Our starting design was a nanobody of 123 residues, modelled against the glutathione S-transferase TCHQD from Arabidopsis thaliana.

The target: MQLYHHPYSIDSQRVRLALEEKGIDYTSYHVNPITGKHMDPSFFRMNPNAKLPVFRNGSHIILDTIEIIEYLERIAEVSSGIEDATFNREVVEWMRKIREWESKLFTLAHIPDNRRLYVSKFLRMVVIARMAESPDLASAYHRKLREAYDTEDKLKDPGALRRSKDHLLRLLDEVETKLEGTTYLAGNEFSMADVMLIPVLARLSLLDLEEEYISSRKNLAEYWALVRRRPSYKKVIGRYFNGWRKYATLVKTWMFVRVRSLLRKY

The starting design: QVQLQESGGGLVQPGGSLRLSCAASGFTFSSYAMSWVRQAPGEGREWVSSISSSGGSTYYADSVKGRFTIARDNVKNTLYLLMDSLKSDDTAVYYCARDYRYTGYYKPYFDYWGQGTQVTVSS

The two are predicted to dock like this:
Amino acid sequence: MQLYHHPYSIDSQRVRLALEEKGIDYTSYHVNPITGKHMDPSFFRMNPNAKLPVFRNGSHIILDTIEIIEYLERIAEVSSGIEDATFNREVVEWMRKIREWESKLFTLAHIPDNRRLYVSKFLRMVVIARMAESPDLASAYHRKLREAYDTEDKLKDPGALRRSKDHLLRLLDEVETKLEGTTYLAGNEFSMADVMLIPVLARLSLLDLEEEYISSRKNLAEYWALVRRRPSYKKVIGRYFNGWRKYATLVKTWMFVRVRSLLRKY
Amino acid sequence: QVQLQESGGGLVQPGGSLRLSCAASGFTFSSYAMSWVRQAPGEGREWVSSISSSGGSTYYADSVKGRFTIARDNVKNTLYLLMDSLKSDDTAVYYCARDYRYTGYYKPYFDYWGQGTQVTVSS
Repeated sequence: MQLYHHPYSIDSQRVRLALEEKGIDYTSYHVNPITGKHMDPSFFRMNPNAKLPVFRNGSHIILDTIEIIEYLERIAEVSSGIEDATFNREVVEWMRKIREWESKLFTLAHIPDNRRLYVSKFLRMVVIARMAESPDLASAYHRKLREAYDTEDKLKDPGALRRSKDHLLRLLDEVETKLEGTTYLAGNEFSMADVMLIPVLARLSLLDLEEEYISSRKNLAEYWALVRRRPSYKKVIGRYFNGWRKYATLVKTWMFVRVRSLLRKY
Repeated sequence: QVQLQESGGGLVQPGGSLRLSCAASGFTFSSYAMSWVRQAPGEGREWVSSISSSGGSTYYADSVKGRFTIARDNVKNTLYLLMDSLKSDDTAVYYCARDYRYTGYYKPYFDYWGQGTQVTVSS
């Protein structure tokens, strides 16, 4: 089983948490989207939406995060010899609800404009170079270029940003209410609903927003402290969000983008 | 309100083809696996085919494998079943069904059904 992902991608973290909680072995391939490597033709042919994560088991390729998680649940069920088709409608409904929040717009709104524009310009030049190199993929690359411009337009729209924030607040309020009665999101046992939520909370922590969004909610704050103690969290998120790995990743990424821009080699 | 409306059924000769459609509304179509289920006269319901929420995975009953093709259009919120090489055994009411899950693999859990469309294969 192979996973193409990046340690700071929310959906990548969701799939890795699921793999770790289920004890499933996999081969990890890091693809940094800020460097434009997810736009390389070989990766793009496998994944024309250029999104992470990409899960592969032999010839079977799954691109949707929740479809990957449900596939991993099936594998764990078969491997354990449990034939009970565990109905978990509440888990699936939580996963659907949490997925609906658009984290990209929210994240980009918290990055300084000069850094965001520099990276955005670099990535657009990478896409243009790839279109010239692979004419058979040109229409798909053109769609990715258009998506980049659409995102820039949304960042200029205060209404879109407010709606993203209001959506997150409603989600966290619903989570806060649920956690009054249960240890975890879909009951008293850890589930794939928690796998979907934990990277959202980790993103808020990464953006220094814990006090505003997490600490202000008593049950959510207790939950956040609880889930950070899990071995899966420490391996998938904790080791990358604390200490020298975060700074090394930032330095390596900035050096790559700056050197490639100066050499005009995209 | 979840609504599933099938269409495209009819009378066809053996070896013929039909294309069934199911128009979906009242929910986020792209967040659910979808299936076709059929019921022949005097028989129980038989699962025919399923497609994952993204359309990336498809599954077929052995009785229709190689003859039927399931597809979905998440922009038009429509599920399709292309039926080729039809046999008299394929005569049934065909239902569009929603799975609450994303993959819709071998243990589907249907929560909503359409009204059905009649397919009749006779000479």

Every structure and change in binding here was computed, not measured. Numbering runs sequentially along each chain, without an antibody scheme.

The nanobody sat on a largely helical face. In CDR1, S31 and Y32 rested against target R96, while the CDR2 serines S52, S53 and S54 hydrogen-bonded to target E67. In CDR3, Y100 and Y102 lay against target V92, T103 bonded to target E70, Y105 and Y106 leaned on target R74, and D111 paired with target R89.

## Mutant 1

Applied to the starting design, Y100W, T103S, G104N and Y106W were together predicted to disfavor binding. Three of these CDR3 residues had touched the target, while G104 had no steady partner. The mutant had no reliable placement, so we could not trace the loss to any swap. The start remained our working design.

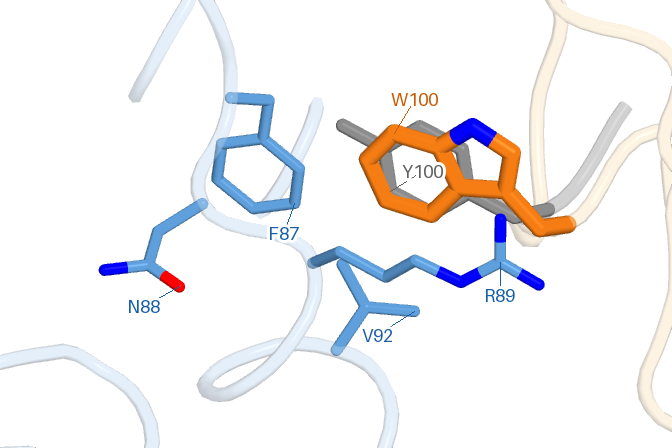
Y100W near target F87, N88, R89 and V92, with the old side chain gray, the new one orange and target residues blue. The close-ups each come from a single predicted structure, whose polar contacts are dashed; the text counts only contacts that most of the models share.

## Mutant 2

The mutant carrying S54T and Y106W was predicted to associate far less readily than the working design. Both swaps enlarged interface side chains, one at target E67 and one at target R74. With the bound arrangement uncertain, the contacts offered no explanation, and the pair was dropped.

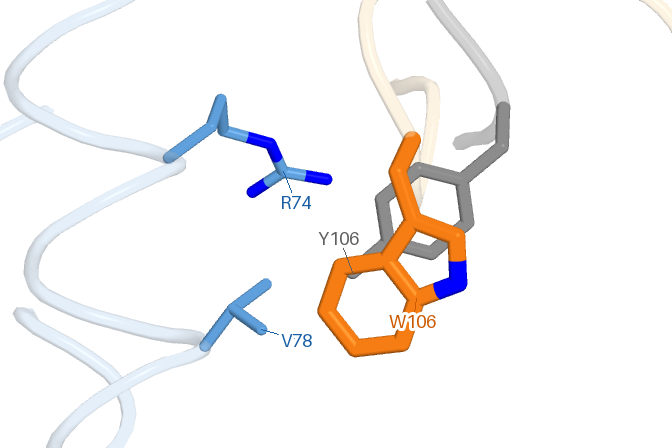
Y106W beside target R74 and V78.

## Mutant 3

There was reason to expect that Y106R made binding neither stronger nor weaker. The tyrosine had lain against target R74, whereas the arginine hydrogen-bonded to its backbone. Binder R101 gained salt bridges to target E70 and E73, but some packing on target V92 and R96 disappeared. Gains and losses may have cancelled, and we kept the tyrosine.

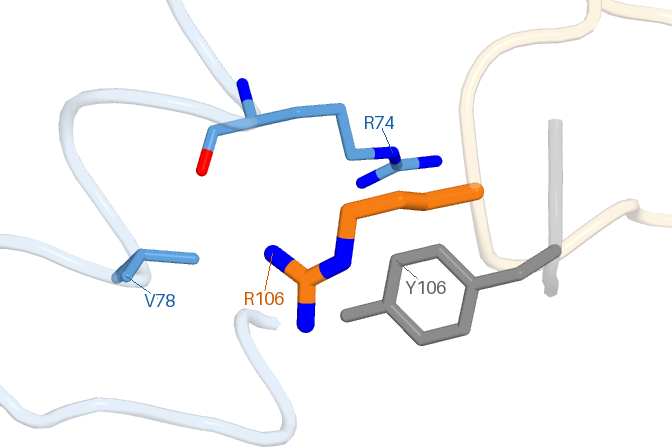
Y106R beside target R74 and V78.

## Mutant 4

With T103S, Y105W and Y112S, the binder was expected to bind about as tightly. S103, a methyl group smaller, kept the hydrogen bonds to target E70 but lost packing there and at E67. W105 reached target Y71 as well as R74, and binder position 112 had no lasting contact either way. The working design stood.

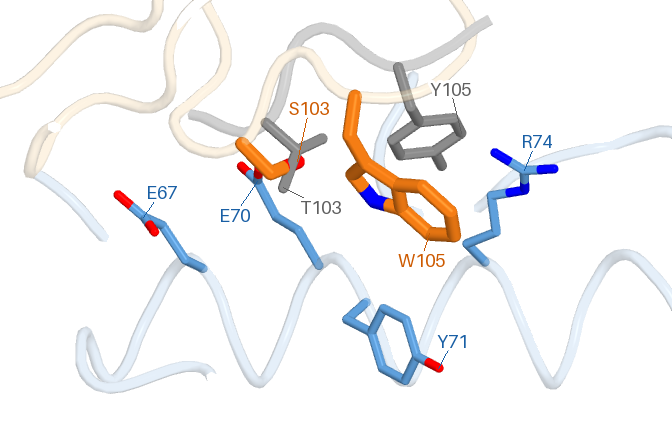
T103S and Y105W with target E67, E70, Y71 and R74.

## Mutant 5

Applied to the working design, S31T, S35N, Y100W and T103S favored binding in the prediction. T31 added a hydrogen bond to target R96. W100 covered target N88, R89 and V92, where tyrosine had covered F87, R89 and V92. S103 retained just the backbone bond to target E70, and N35 had no steady partner.

Elsewhere, binder Y105 bonded to target R74, and binder K107 paired with target E77. No single swap could claim the credit, and all four went forward.

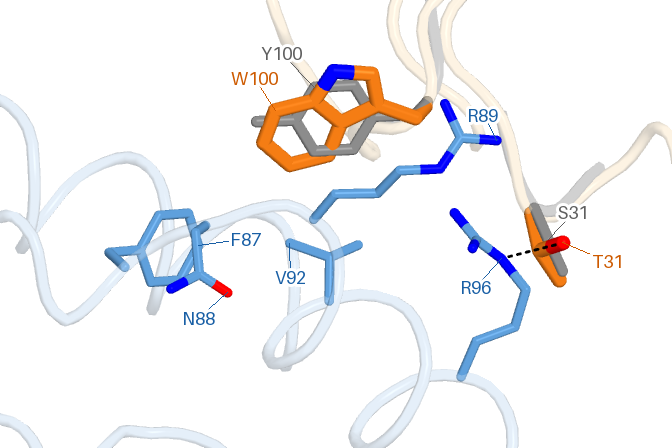
Y100W and S31T with target F87, N88, R89, V92 and R96.

## Mutant 6

Combining T31S, S57T, G104S, Y106W and Y112S gave a mutant predicted to associate more readily than the working design. Y106 had touched only target R74, but W106 spread across target E70, E73, R74, E77, T86 and F87, hydrogen-bonding to E77. Tryptophan offers a broad ring and an NH donor, a plausible match for long, charged side chains.

T57 grazed target H60, S104 and S112 made no steady contact, and S31 gave up threonine's extra bond. Binder K107 also lost its salt bridge. Remember that Y106W had appeared in two losing mutants, so any benefit probably depended on its surroundings. We carried all five swaps forward.

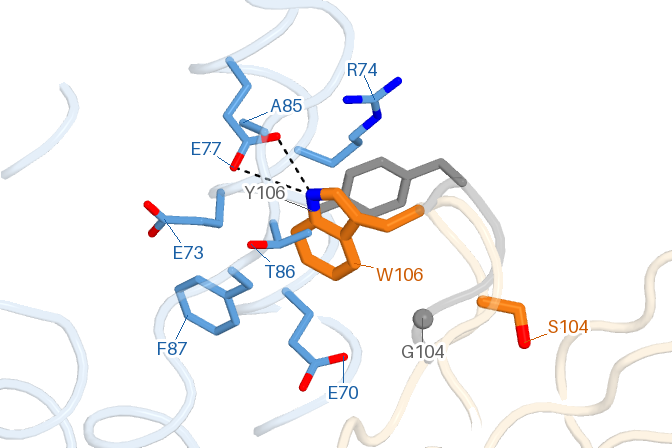
Y106W and G104S with target E70, E73, R74, E77, T86 and F87.

## Mutant 7

We could expect S54T alone to leave binding neither stronger nor weaker. Threonine preserved serine's hydrogen bonds to target E67 and added packing against target D64 and E67. The shared hydroxyl apparently did the job, with the methyl adding little, so S54 stayed.

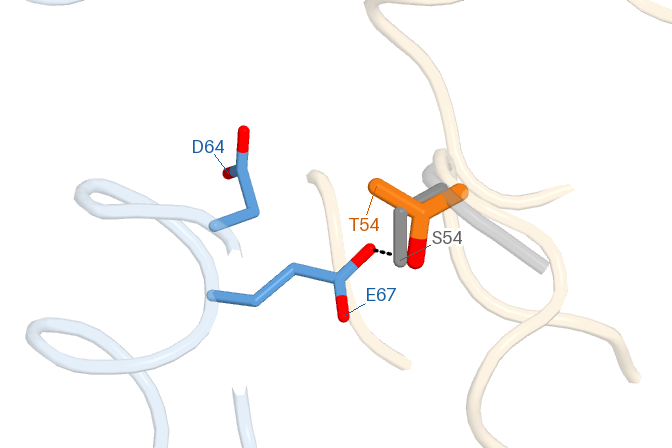
S54T beside target D64 and E67.

## Mutant 8

With S50T and T57S, the nanobody was expected to bind less tightly. Binder position 50 had no steady contact before or after, and position 57 only brushed target H60 in either form. W106 lost its packing against target E73, though other contacts appeared. These shifts did not clearly explain the decline, and neither swap was kept.

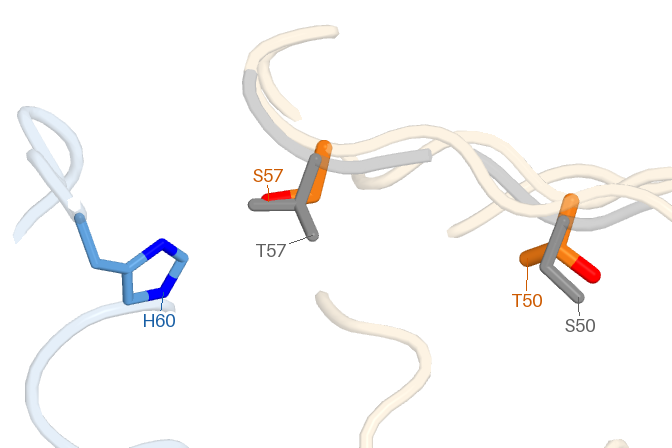
T57S and S50T, shown with target H60.

## Mutant 9

Applied to the working design, W100D was computed to disfavor binding strongly. Tryptophan had lain across target F87, N88, R89 and V92, while the aspartate mutant found no dependable placement. You might have thought an acid would suit target R89 and R96, but this patch seemed to need a large ring against its nonpolar surfaces. W100 stayed.

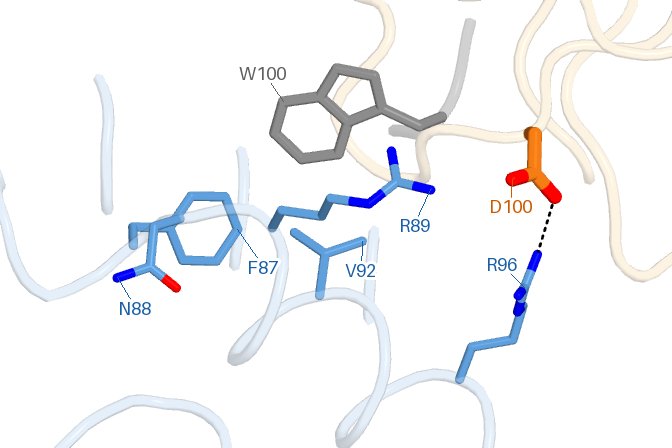
W100D among target F87, N88, R89, V92 and R96.

## Mutant 10

The Y109D mutant was predicted to associate more readily than the working design. Tyrosine had made no steady contact, whereas aspartate formed a salt bridge with target R89. Binder R98 no longer sat close to that like-charged arginine, and binder Y32 gained a hydrogen bond to target R96. Better charge matching was the likely reason, and this lone swap joined the working design.

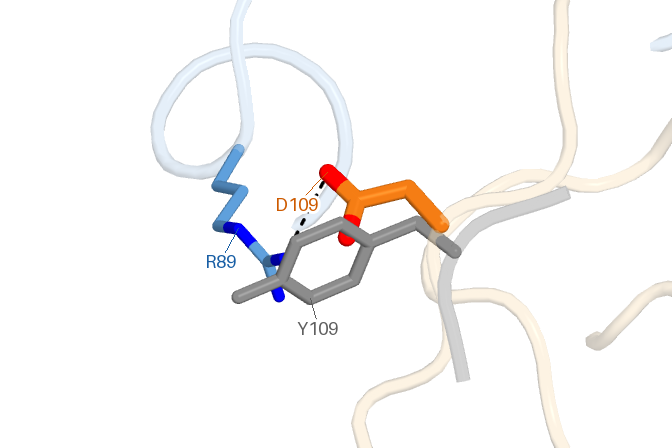
Y109D beside target R89.

## Mutant 11

There was reason to expect that Y105I left binding strength about the same. Isoleucine still nestled against target Y71 and R74, but gave up tyrosine's packing on E70 and its hydrogen bonds to H60 and R74. That suggested nonpolar bulk was enough here. We kept Y105.

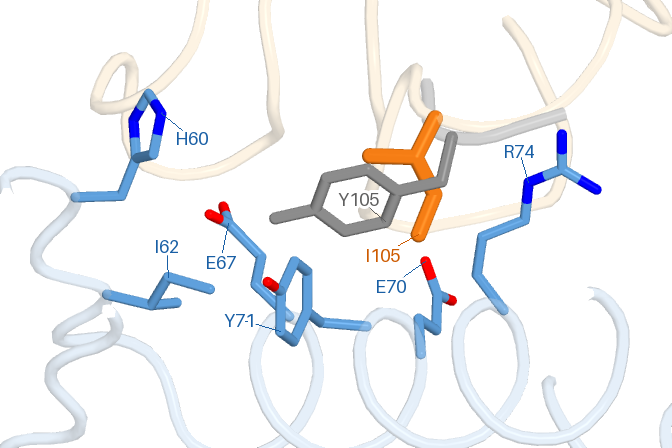
Y105I among target H60, E70, Y71 and R74.

## Mutant 12

With S30D, S104N and D109E, the binder was expected to hold on about as tightly. Binder positions 30 and 104 still lacked steady partners, and the longer glutamate maintained the salt bridge to target R89. Either acid seemed able to serve, and the working design was unchanged.

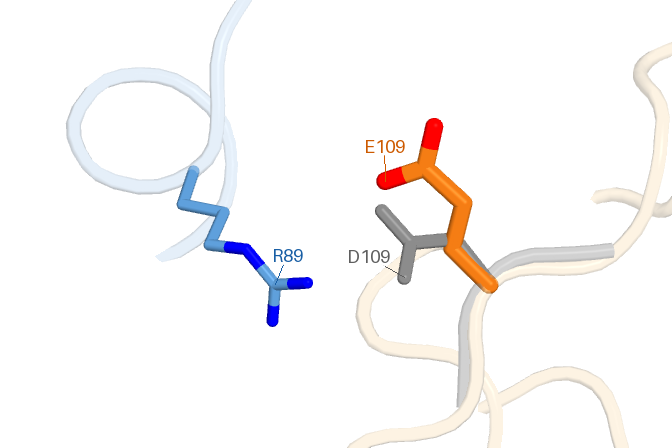
D109E beside target R89.

## Mutant 13

Applied together, S50Y and D109E were predicted to disfavor binding sharply. Y50 found no steady target contact, E109 failed to bridge to target R89, and binder R98 again lay near that arginine. Binder S53 also lost its backbone bond to target E67. Since glutamate had just been tolerated, suspicion fell on the bulky tyrosine, which may have displaced the loops. Both swaps were dropped.

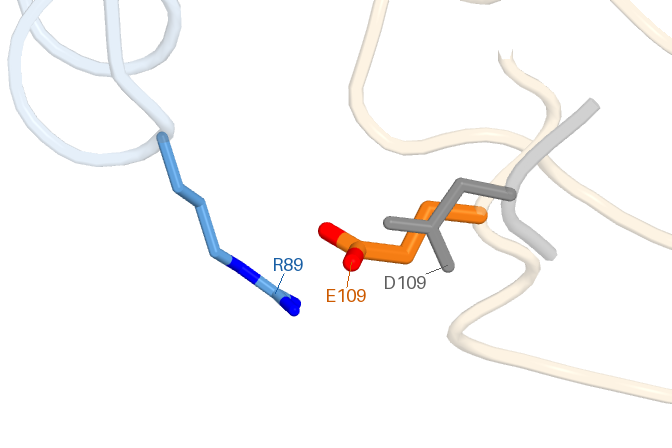
D109E, shown with target R89.

## Mutant 14

The T57S mutant was predicted to associate about as readily as the working design. Serine, like threonine, only skimmed target H60, and T57 stayed. This pointed back to S50T as the likelier cause of the decline in mutant 8.

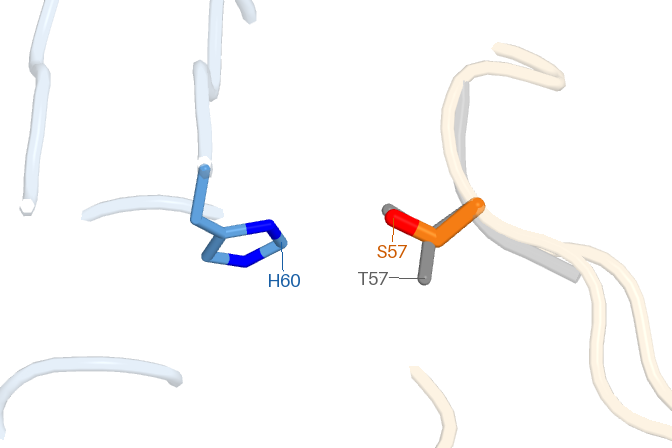
T57S beside target H60.

## What the predictions favored

The best design overall was mutant 10, predicted to bind far better than the start. It carried S35N, S57T, Y100W, T103S, G104S, Y106W, Y109D and Y112S.

Its sequence: QVQLQESGGGLVQPGGSLRLSCAASGFTFSSYAMNWVRQAPGEGREWVSSISSSGGTTYYADSVKGRFTIARDNVKNTLYLLMDSLKSDDTAVYYCARDWRYSSYWKPDFDSWGQGTQVTVSS

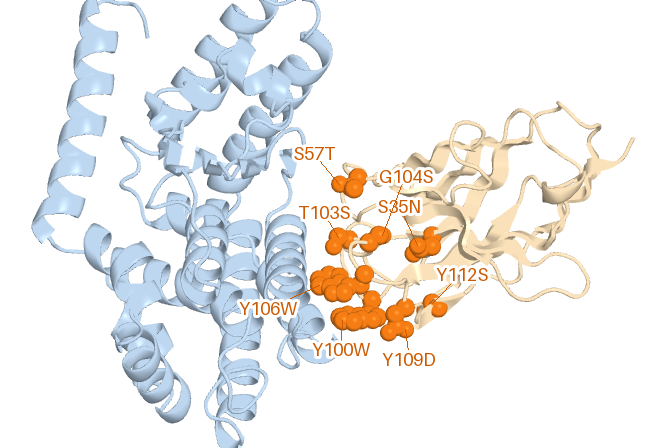
The final complex, with the target pale blue, the binder pale orange and side chains that differ from the start as orange spheres.

So what did this target want? The predictions favored large aromatics in CDR3: W100 over target N88, R89 and V92, Y102 against target I66, V92 and R96, and, in this setting, W106 around target R74 and E77. They also favored an acid at binder position 109, facing target R89.

Small hydroxyl side chains supplied hydrogen bonds, from binder positions 52 to 54 to target E67 and from position 103 to target E70, while S31 and Y32 held target R96. Binder position 105 accepted either an aromatic or a branched nonpolar side chain.

The predictions argued against trading the ring at binder position 100 for a small acid and, less directly, against enlarging binder S50, even though it had no steady contact with the target.